Side-chain substitutions in a minibinder against DcuR

The surface covered by this binder consisted mainly of a helix with exposed hydrophobic side chains and lysines toward one end, bordered by loops carrying acidic, basic and nonpolar residues. It belongs to the DNA-binding transcriptional activator DcuR from Arenibacter, and the sequence used may be a single domain of that protein.

Target sequence: MTYRLLQIDDDPVILFLHDKLLSKYTNSKIGQFENGKLVLDYILQNKDPNKHFMLLLDINMPVMNGWEFMDEISNYELKNNIKAIILTSSADNTDLKKSKTYPNVVNYIQKPLTREKIEKIPLLMKYLELTE

Starting binder, 94 residues: SKNEKQNPKVEVKVNSSSEDAIKLKKAVIDRFQKKIEAYNESDDDETLKEMVKRSDRVLKKTKGYYKDEDPIVSRVSVSGELKDNTIEVDLLVN

Computed backbone of the complex, before any changes:
Amino acid sequence: MTYRLLQIDDDPVILFLHDKLLSKYTNSKIGQFENGKLVLDYILQNKDPNKHFMLLLDINMPVMNGWEFMDEISNYELKNNIKAIILTSSADNTDLKKSKTYPNVVNYIQKPLTREKIEKIPLLMKYLELTE
Amino acid sequence: SKNEKQNPKVEVKVNSSSEDAIKLKKAVIDRFQKKIEAYNESDDDETLKEMVKRSDRVLKKTKGYYKDEDPIVSRVSVSGELKDNTIEVDLLVN
């Protein structure tokens, strides 16, 4: 069983700041992707029943947004291998309500990540600890 | 698309010479370069000055949120201003 944490966000400042924060909980590299197409290609190239991915997934991205990505992975038998935490900059509940229609979405976080938000999600802490 | 494509310079002043501050400066430059490209390809009536101000608001909002518990996040603020075809960015890393 291998566990990987990936960040998907088109904003390089967000990727940098979140990487600095998340790296306090793991010595492993955290994958970074700037859109849904790049991370989809990566996951498909690494498709394996024993490989598990947690995605910190931004919605508003060029090329393939976060919703398009979630729709696309439903075409593959990845339910047991992919879990997503939706990151949003919005305070309204539209993205929260939509996220509940995706069985692979396990949580929802308003940006930015904080220590409190990370530590409140036991599954995220598990992936940070187990990431190789 | 815009009638005239804009290519302002992005100048980032940072209050630190640490490795993290240098990497963050590069990320901030990259972010504004991407925003300029998106601005040039957009058909909306947003001005370049409005785009720069909107980007600053997003960072200001996260800055206020950062103050409570996260030393890295609470130590970073970014503000930008368009002046004479230059986006001047102040990056404070505490």
């Amino acid at each position: 069983m291998t566990y990987r944490l990936l960040q998907i966000d088109d904003d390089p400042v967000i990727l940098f700041l979140h990487d600095k924060l998340l790296s306090k909980y793991t010595n492993s590299k955290i994958g970074q992707f700037e859109n849904g197409k790049l991370v989809l290609d990566y996951i498909l190239q690494n498709k394996d029943p024993n490989k598990h991915f947690m995605l910190l997934l931004d919605i508003n991205m060029p090329v393939m947004n976060g919703w398009e990505f979630m729709d696309e992975i439903s075409n593959y038998e990845l339910k047991n291998n992919i879990k997503a935490i939706i990151l949003t900059s919005s305070a309204d509940n539209t993205d929260l309500k939509k996220s509940k229609t995706y069985p692979n979405v396990v949580n929802y976080i308003q940006k930015p990540l904080t220590r409190e938000k990370i530590e409140k999600i036991p599954l995220l802490m598990k992936y940070l600890e187990l990431t190789e | 698309s815009k009638n005239e494509k804009q290519n302002p310079k992005v100048e980032v002043k940072v209050n630190s010479s640490s490795e993290d501050a240098i990497k963050l400066k590069k990320a901030v430059i990259d972010r504004f370069q991407k925003k300029i490209e998106a601005y040039n390809e957009s058909d909306d009536d947003e001005t370049l000055k409005e785009m720069v101000k909107r980007s600053d608001r997003v960072l200001k909002k996260t800055k206020g949120y950062y103050k409570d518990e996260d030393p890295i996040v609470s130590r970073v603020s970014v503000s930008g201003e368009l002046k004479d075809n230059t986006i001047e960015v102040d990056l404070l890393v505490n």

All structures were modeled, and every effect on binding is a computed estimate that no experiment has checked.

In the starting model, the binder's first helix lay across target Pro12, Val13 and Phe16, with salt bridges to target Asp11, Lys20 and Glu34. Its second helix reached target Leu17 and Pro112, and its third touched target Lys24. Each design was built on and compared with the current lead, meaning the best design up to that point.

1. Binder aspartate 30, which rested against target Pro12 from the first helix, was changed to arginine. This was predicted to be very helpful, and the design became the current lead. Arg30 kept the proline contact and formed a salt bridge with target Glu34, so the gain probably came from replacing a negative charge near that glutamate with a side chain able to pair with it. Elsewhere, binder Tyr66 and Glu69 picked up target Leu113 and Thr114, respectively, and the backbone of binder Asp68 hydrogen bonded to target Arg115.

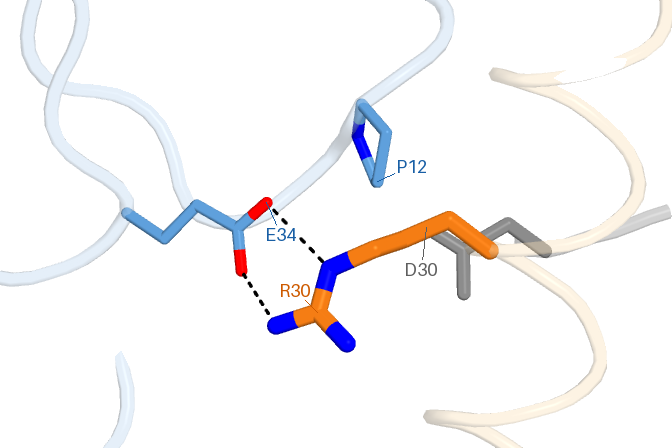
Aspartate 30 to arginine, with the old side chain in gray, the new one in orange, and target Pro12 and Glu34 in blue. Only one of the repeated predictions is pictured each time, with dashes for its possible hydrogen bonds; the discussion ignores those that don't recur across predictions.

2. Arginine 31 to proline was combined with aspartate 70 to asparagine. In the first helix, Arg31 had paired with target Asp11 and covered Pro12 and Val13, while Asp70, in a loop, had leaned on target Lys20. The pair was predicted to be very harmful and was dropped. The binder shifted on the target, Pro31 retained only target Pro12, Asn70 merely grazed target Leu17 and Lys20, and binder Lys34 and Tyr66 lost hydrogen bonds. Proline lacks a backbone amide hydrogen and may have distorted the helix, but the two substitutions were not separated.

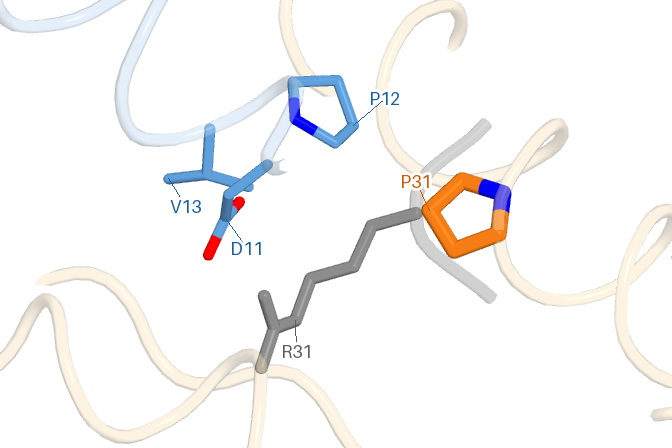
Arginine 31 to proline, beside target Asp11, Pro12 and Val13.

3. In the binder's second helix, tyrosine 65, which lay against target Pro112, was changed to glutamate. The prediction was harmful, so the current lead stood. Glu65 made no lasting target contact, and its neighbor Tyr66 came away from target Leu17 and His18, although some packing was gained elsewhere. In this background, losing the ring against the proline may have loosened the second helix's hold.

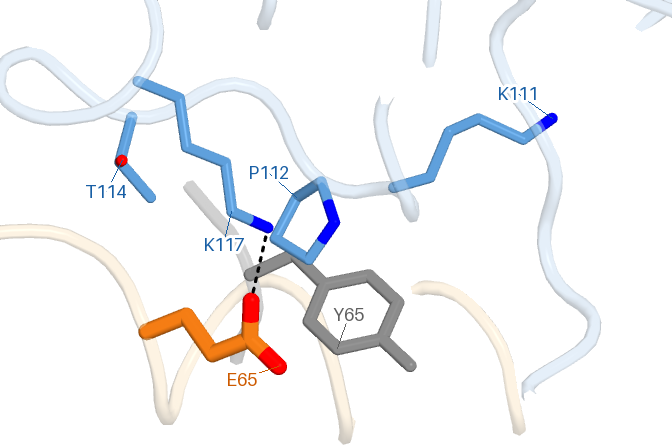
Tyrosine 65 to glutamate, with the old binder overlaid on the new pose near target Lys111, Pro112 and Thr114.

4. Aspartate 56 to isoleucine altered a second-helix position that had no consistent contact with the target. It was predicted to be helpful, and Ile56 joined Arg30 in the current lead. The isoleucine did not engage the target either. Binder Asp70 gained a salt bridge to target Lys20, while two backbone hydrogen bonds to target Arg115 disappeared. These contacts do not clearly explain the gain, though removing aspartate, a poor helix former, may have steadied the binder.

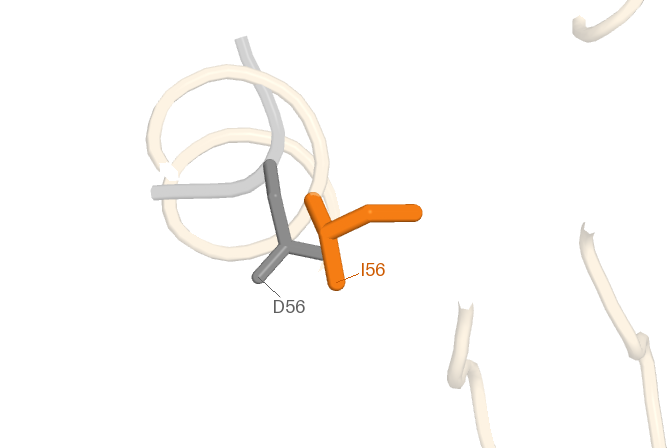
Aspartate 56 to isoleucine, with no target residue near enough to be drawn.

5. This design paired glutamate 41 to lysine with tyrosine 65 to glutamate. Glu41, in the first helix, had no regular partner on the target, and Tyr65 had touched target Pro112. Together they were predicted to be harmless but no improvement, and neither was kept. Lys41 stayed out of the interface, and this time Glu65 held on to the proline. Binder Tyr66 lost its hydrogen bond to the backbone of target Leu113, and binder Asp70 its packing against target Lys20, at no evident cost.

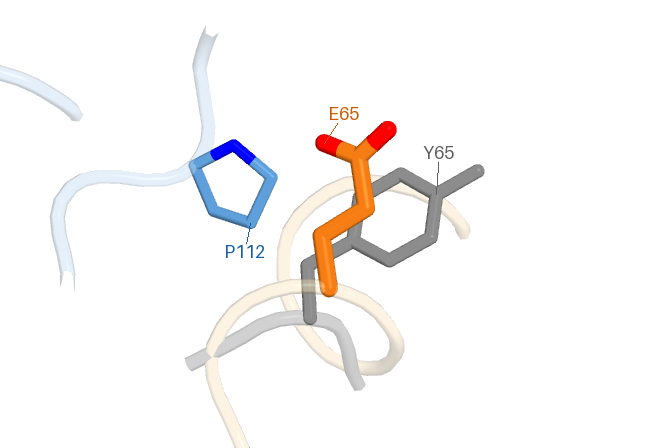
Tyrosine 65 to glutamate, next to target Pro112.

6. Tyrosine 65 to glutamate was then made alone, again replacing the ring that sat on target Pro112. It was predicted to be harmless, leaving the current lead unchanged. Glu65 still reached the proline, and only the bond from binder Tyr66 to target Leu113 was lost. The sole sequence difference from design 3 was Ile56, which suggests that the cost of a substitution can depend on another residue in the same helix.

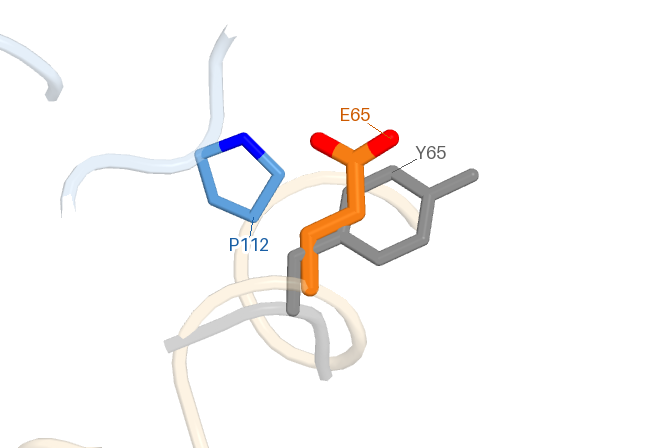
Tyrosine 65 to glutamate, shown with target Pro112.

7. Two first-helix substitutions came together, aspartate 20 to valine and arginine 30 to phenylalanine. Asp20 had formed a salt bridge with target Lys20, and Arg30 had bridged to target Glu34 while touching Pro12. The combination was predicted to be very harmful and was set aside. Val20 only brushed target Phe16 and Lys20, and Phe30 lay against target Pro12 and Glu34 with no polar group to offer the acid. Losing two charge pairs was the likely cause, though the share of each is unknown.

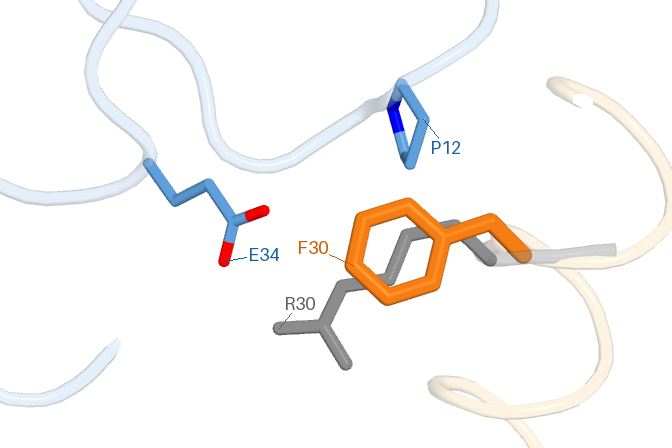
Arginine 30 to phenylalanine, beside target Pro12 and Glu34.

8. Threonine 47 to serine, at a loop position without a stable target contact, accompanied glutamate 69 to aspartate. From the second helix, Glu69 had touched target Thr114, paired with target Arg115 and made a backbone hydrogen bond to target Lys24. The predicted effect was neutral, and the design was not carried forward. The shorter Asp69 lost all of these contacts, Ser47 made none, and binder Thr62 settled against target Ile14. Either the Glu69 interactions contributed little or the new packing offset their loss.

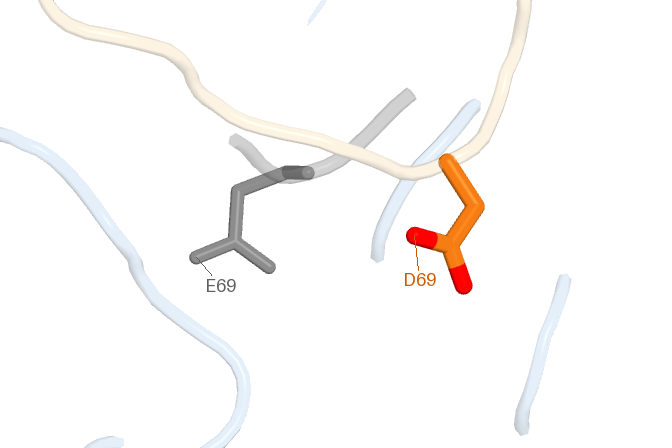
Glutamate 69 to aspartate, with the old binder overlaid on the new pose and no target residue close enough to draw.

9. Binder arginine 30, the partner of target Pro12 and Glu34, was changed to histidine. The models predicted this to be harmless, and the current lead kept its arginine. His30 touched both residues and hydrogen bonded to the glutamate, so a hydrogen bond could apparently stand in for the salt bridge.

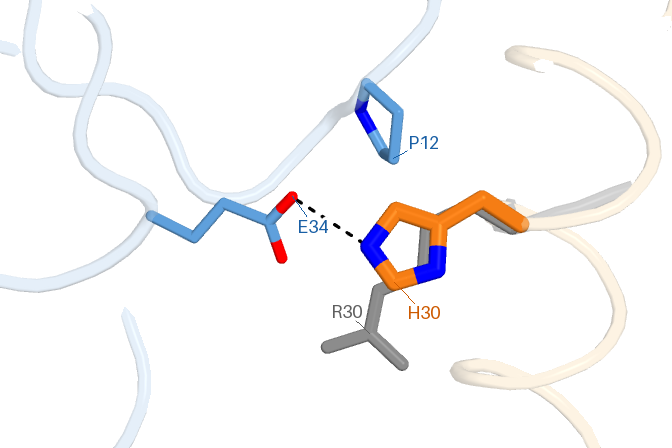
Arginine 30 to histidine, with target Pro12 and Glu34.

10. Alanine 27 to methionine enlarged a first-helix residue that sat against target Pro12 and Val13. This was predicted to be harmful, and alanine stayed. Met27 kept both contacts and also reached target Phe16, while binder Thr62 met target Ile14. The added contacts do not account for the result. Possibly a small side chain let the helix sit more comfortably against the target than a long, flexible one did.

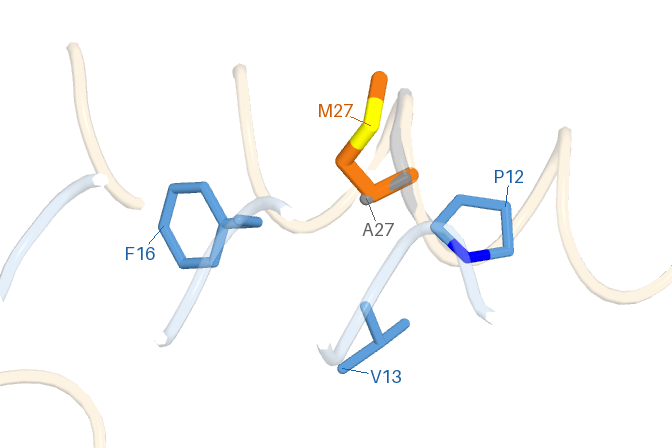
Alanine 27 to methionine, among target Pro12, Val13 and Phe16.

11. Arginine 31 to tyrosine replaced the side chain that paired with target Asp11 and covered Pro12 and Val13. Predicted to be harmless, it did not displace the current lead. The ring lay against target Asp11 and Val13, and binder Lys34 traded its hydrogen bond to the backbone of target Asp10 for simple packing. Aromatic contact seemed able to make up for the salt bridge, so losing that bridge alone probably did not explain design 2.

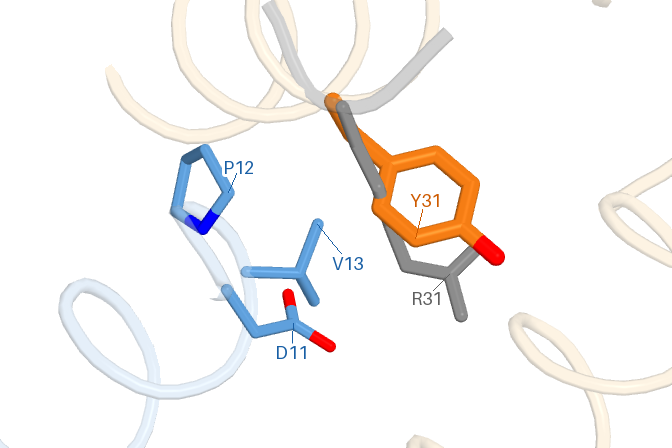
Arginine 31 to tyrosine, beside target Asp11, Pro12 and Val13.

12. Threonine 62, a second-helix residue in glancing contact with target Ile14 and Leu17, was changed to asparagine. The prediction was essentially unchanged, and threonine was retained. Asn62 made firmer contact with target Ile14 while binder Tyr66 lost its own, so one contact may simply have replaced another.

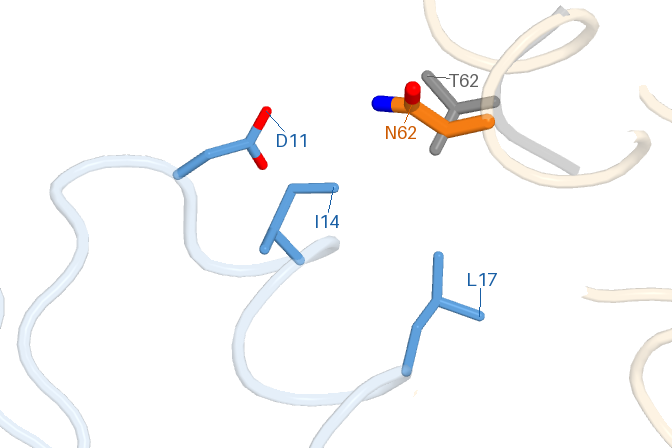
Threonine 62 to asparagine, near target Asp11, Ile14 and Leu17.

13. In the third helix, valine 73 to isoleucine added a carbon to a side chain resting on target Leu17. It was predicted to be harmless and was not adopted. Ile73 touched the same leucine and nothing new, as might be expected of two similar branched hydrophobic residues.

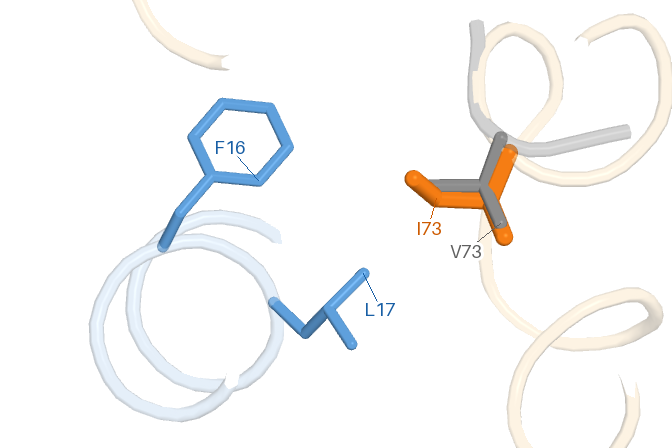
Valine 73 to isoleucine, with target Phe16 and Leu17.

14. Arginine 31 to tyrosine returned alongside asparagine 94 to glutamine. Arg31 had engaged target Asp11, Pro12 and Val13, whereas the binder's C-terminal Asn94 had no persistent contact. The pair was predicted to be neutral, and the current lead stood. Binder Tyr31 and Lys34 behaved as in design 11 and Gln94 found no partner, suggesting that the terminal substitution mattered little.

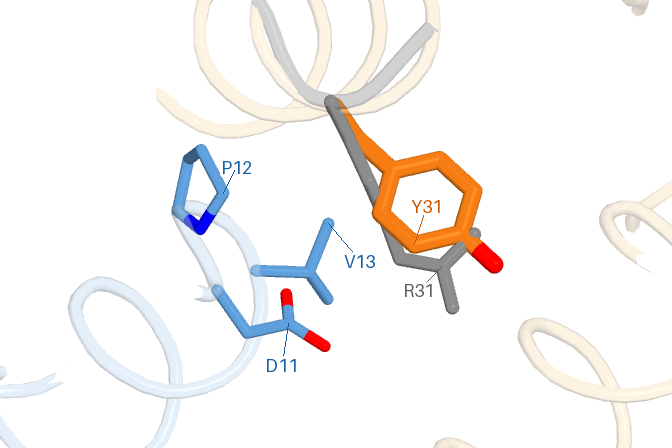
Arginine 31 to tyrosine, shown with target Asp11, Pro12 and Val13.

15. Isoleucine 72 to valine shortened a third-helix residue that only skimmed target Phe16. This too was predicted to be harmless, without earning a place in the current lead. Val72 had no lasting target contact, and binder Tyr66 lost its hydrogen bond to target Leu113. The isoleucine had probably contributed little to begin with.

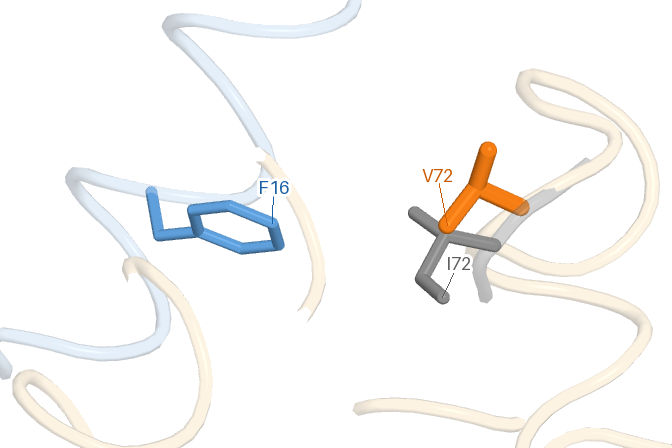
Isoleucine 72 to valine, near target Phe16.

16. Tyrosine 65 to glutamate was combined with isoleucine 72 to phenylalanine. Tyr65 had rested on target Pro112, and Ile72 had scarcely reached target Phe16. The pair was predicted to be helpful, and both entered the current lead. Glu65 kept the proline contact, and Phe72 now packed against target Phe16. Target Lys24 gained a salt bridge with binder Asp70 and lost its hydrogen bond to the backbone of binder Glu69. Because Glu65 alone had been neutral in the same background, the contact between aromatic rings was the likelier source of the gain, although Phe72 was never tried without Glu65.

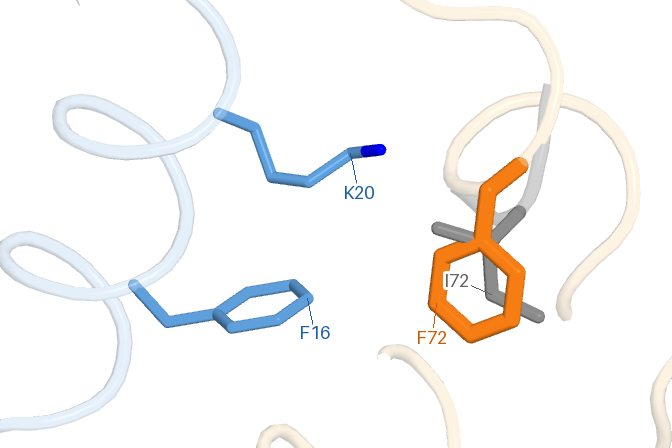
Isoleucine 72 to phenylalanine, beside target Phe16 and Lys20.

17. Arginine 30 to lysine put a different basic residue at the position touching target Pro12 and Glu34. The exchange was predicted to be harmless, and arginine remained. Lys30 reproduced both the packing and the salt bridge, which suggests that the glutamate had no special need for arginine.

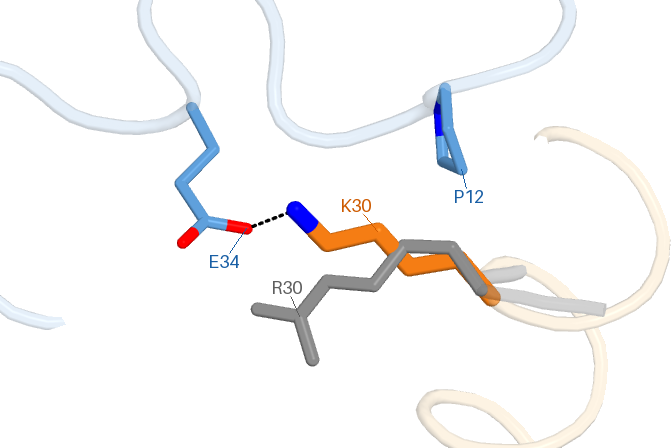
Arginine 30 to lysine, with target Pro12 and Glu34.

18. Binder leucine 24, lying against target Phe16 from the first helix, was changed to tyrosine. The predicted effect was neutral, so leucine was kept. Tyr24 touched the same phenylalanine and gained no other partner. A ring perhaps added little where leucine already supplied hydrophobic contact.

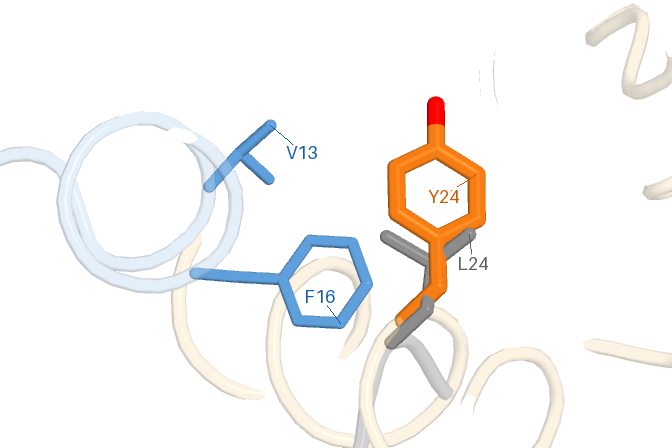
Leucine 24 to tyrosine, near target Val13 and Phe16.

The best design overall was design 16, carrying aspartate 30 to arginine, aspartate 56 to isoleucine, tyrosine 65 to glutamate and isoleucine 72 to phenylalanine. It was predicted to be far better than the start, and its interface was modeled with confidence.

Final binder sequence: SKNEKQNPKVEVKVNSSSEDAIKLKKAVIRRFQKKIEAYNESDDDETLKEMVKRSIRVLKKTKGEYKDEDPFVSRVSVSGELKDNTIEVDLLVN

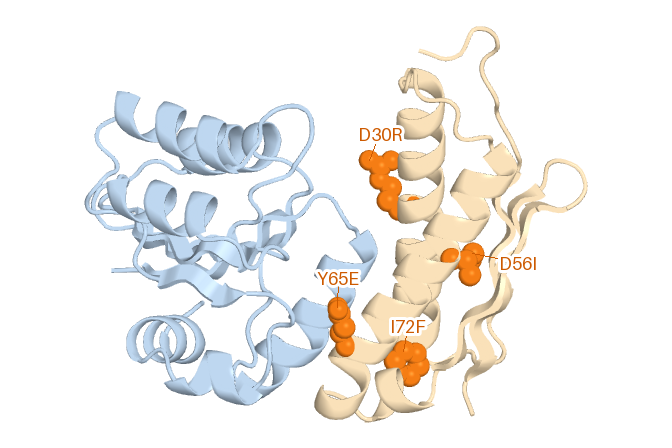
The whole final complex, with the target in pale blue, the binder in pale orange and the side chains that differ from the start as orange spheres.

The predictions favored a binder that covered the target's hydrophobic helix and matched the charges around it. Target Pro12 and Val13 were better served by alanine than by methionine at binder position 27. Target Phe16 was met by binder Lys23 and Leu24 and, preferably, an aromatic ring at position 72. Target Leu17 accepted valine or isoleucine at binder position 73. Binder Tyr66 was never varied, but it spanned target Ile14, Leu17, His18, Pro112 and Leu113 in the final model.

Around that core, the models favored a basic or hydrogen-bonding side chain at binder position 30 to face target Glu34, with arginine, lysine and histidine all serving. Binder Lys34 shared that glutamate, and binder Asp20 and Asp70 paired with target Lys20. Binder position 31 took arginine or tyrosine, position 56 did better with isoleucine than aspartate, and position 65 tolerated glutamate once Ile56 was present. The predictions argued against an acid at binder position 30 and a long side chain at 27. On the less direct evidence of paired substitutions, they also disfavored proline within the first helix and hydrophobic replacements for the salt bridges at binder positions 20 and 30.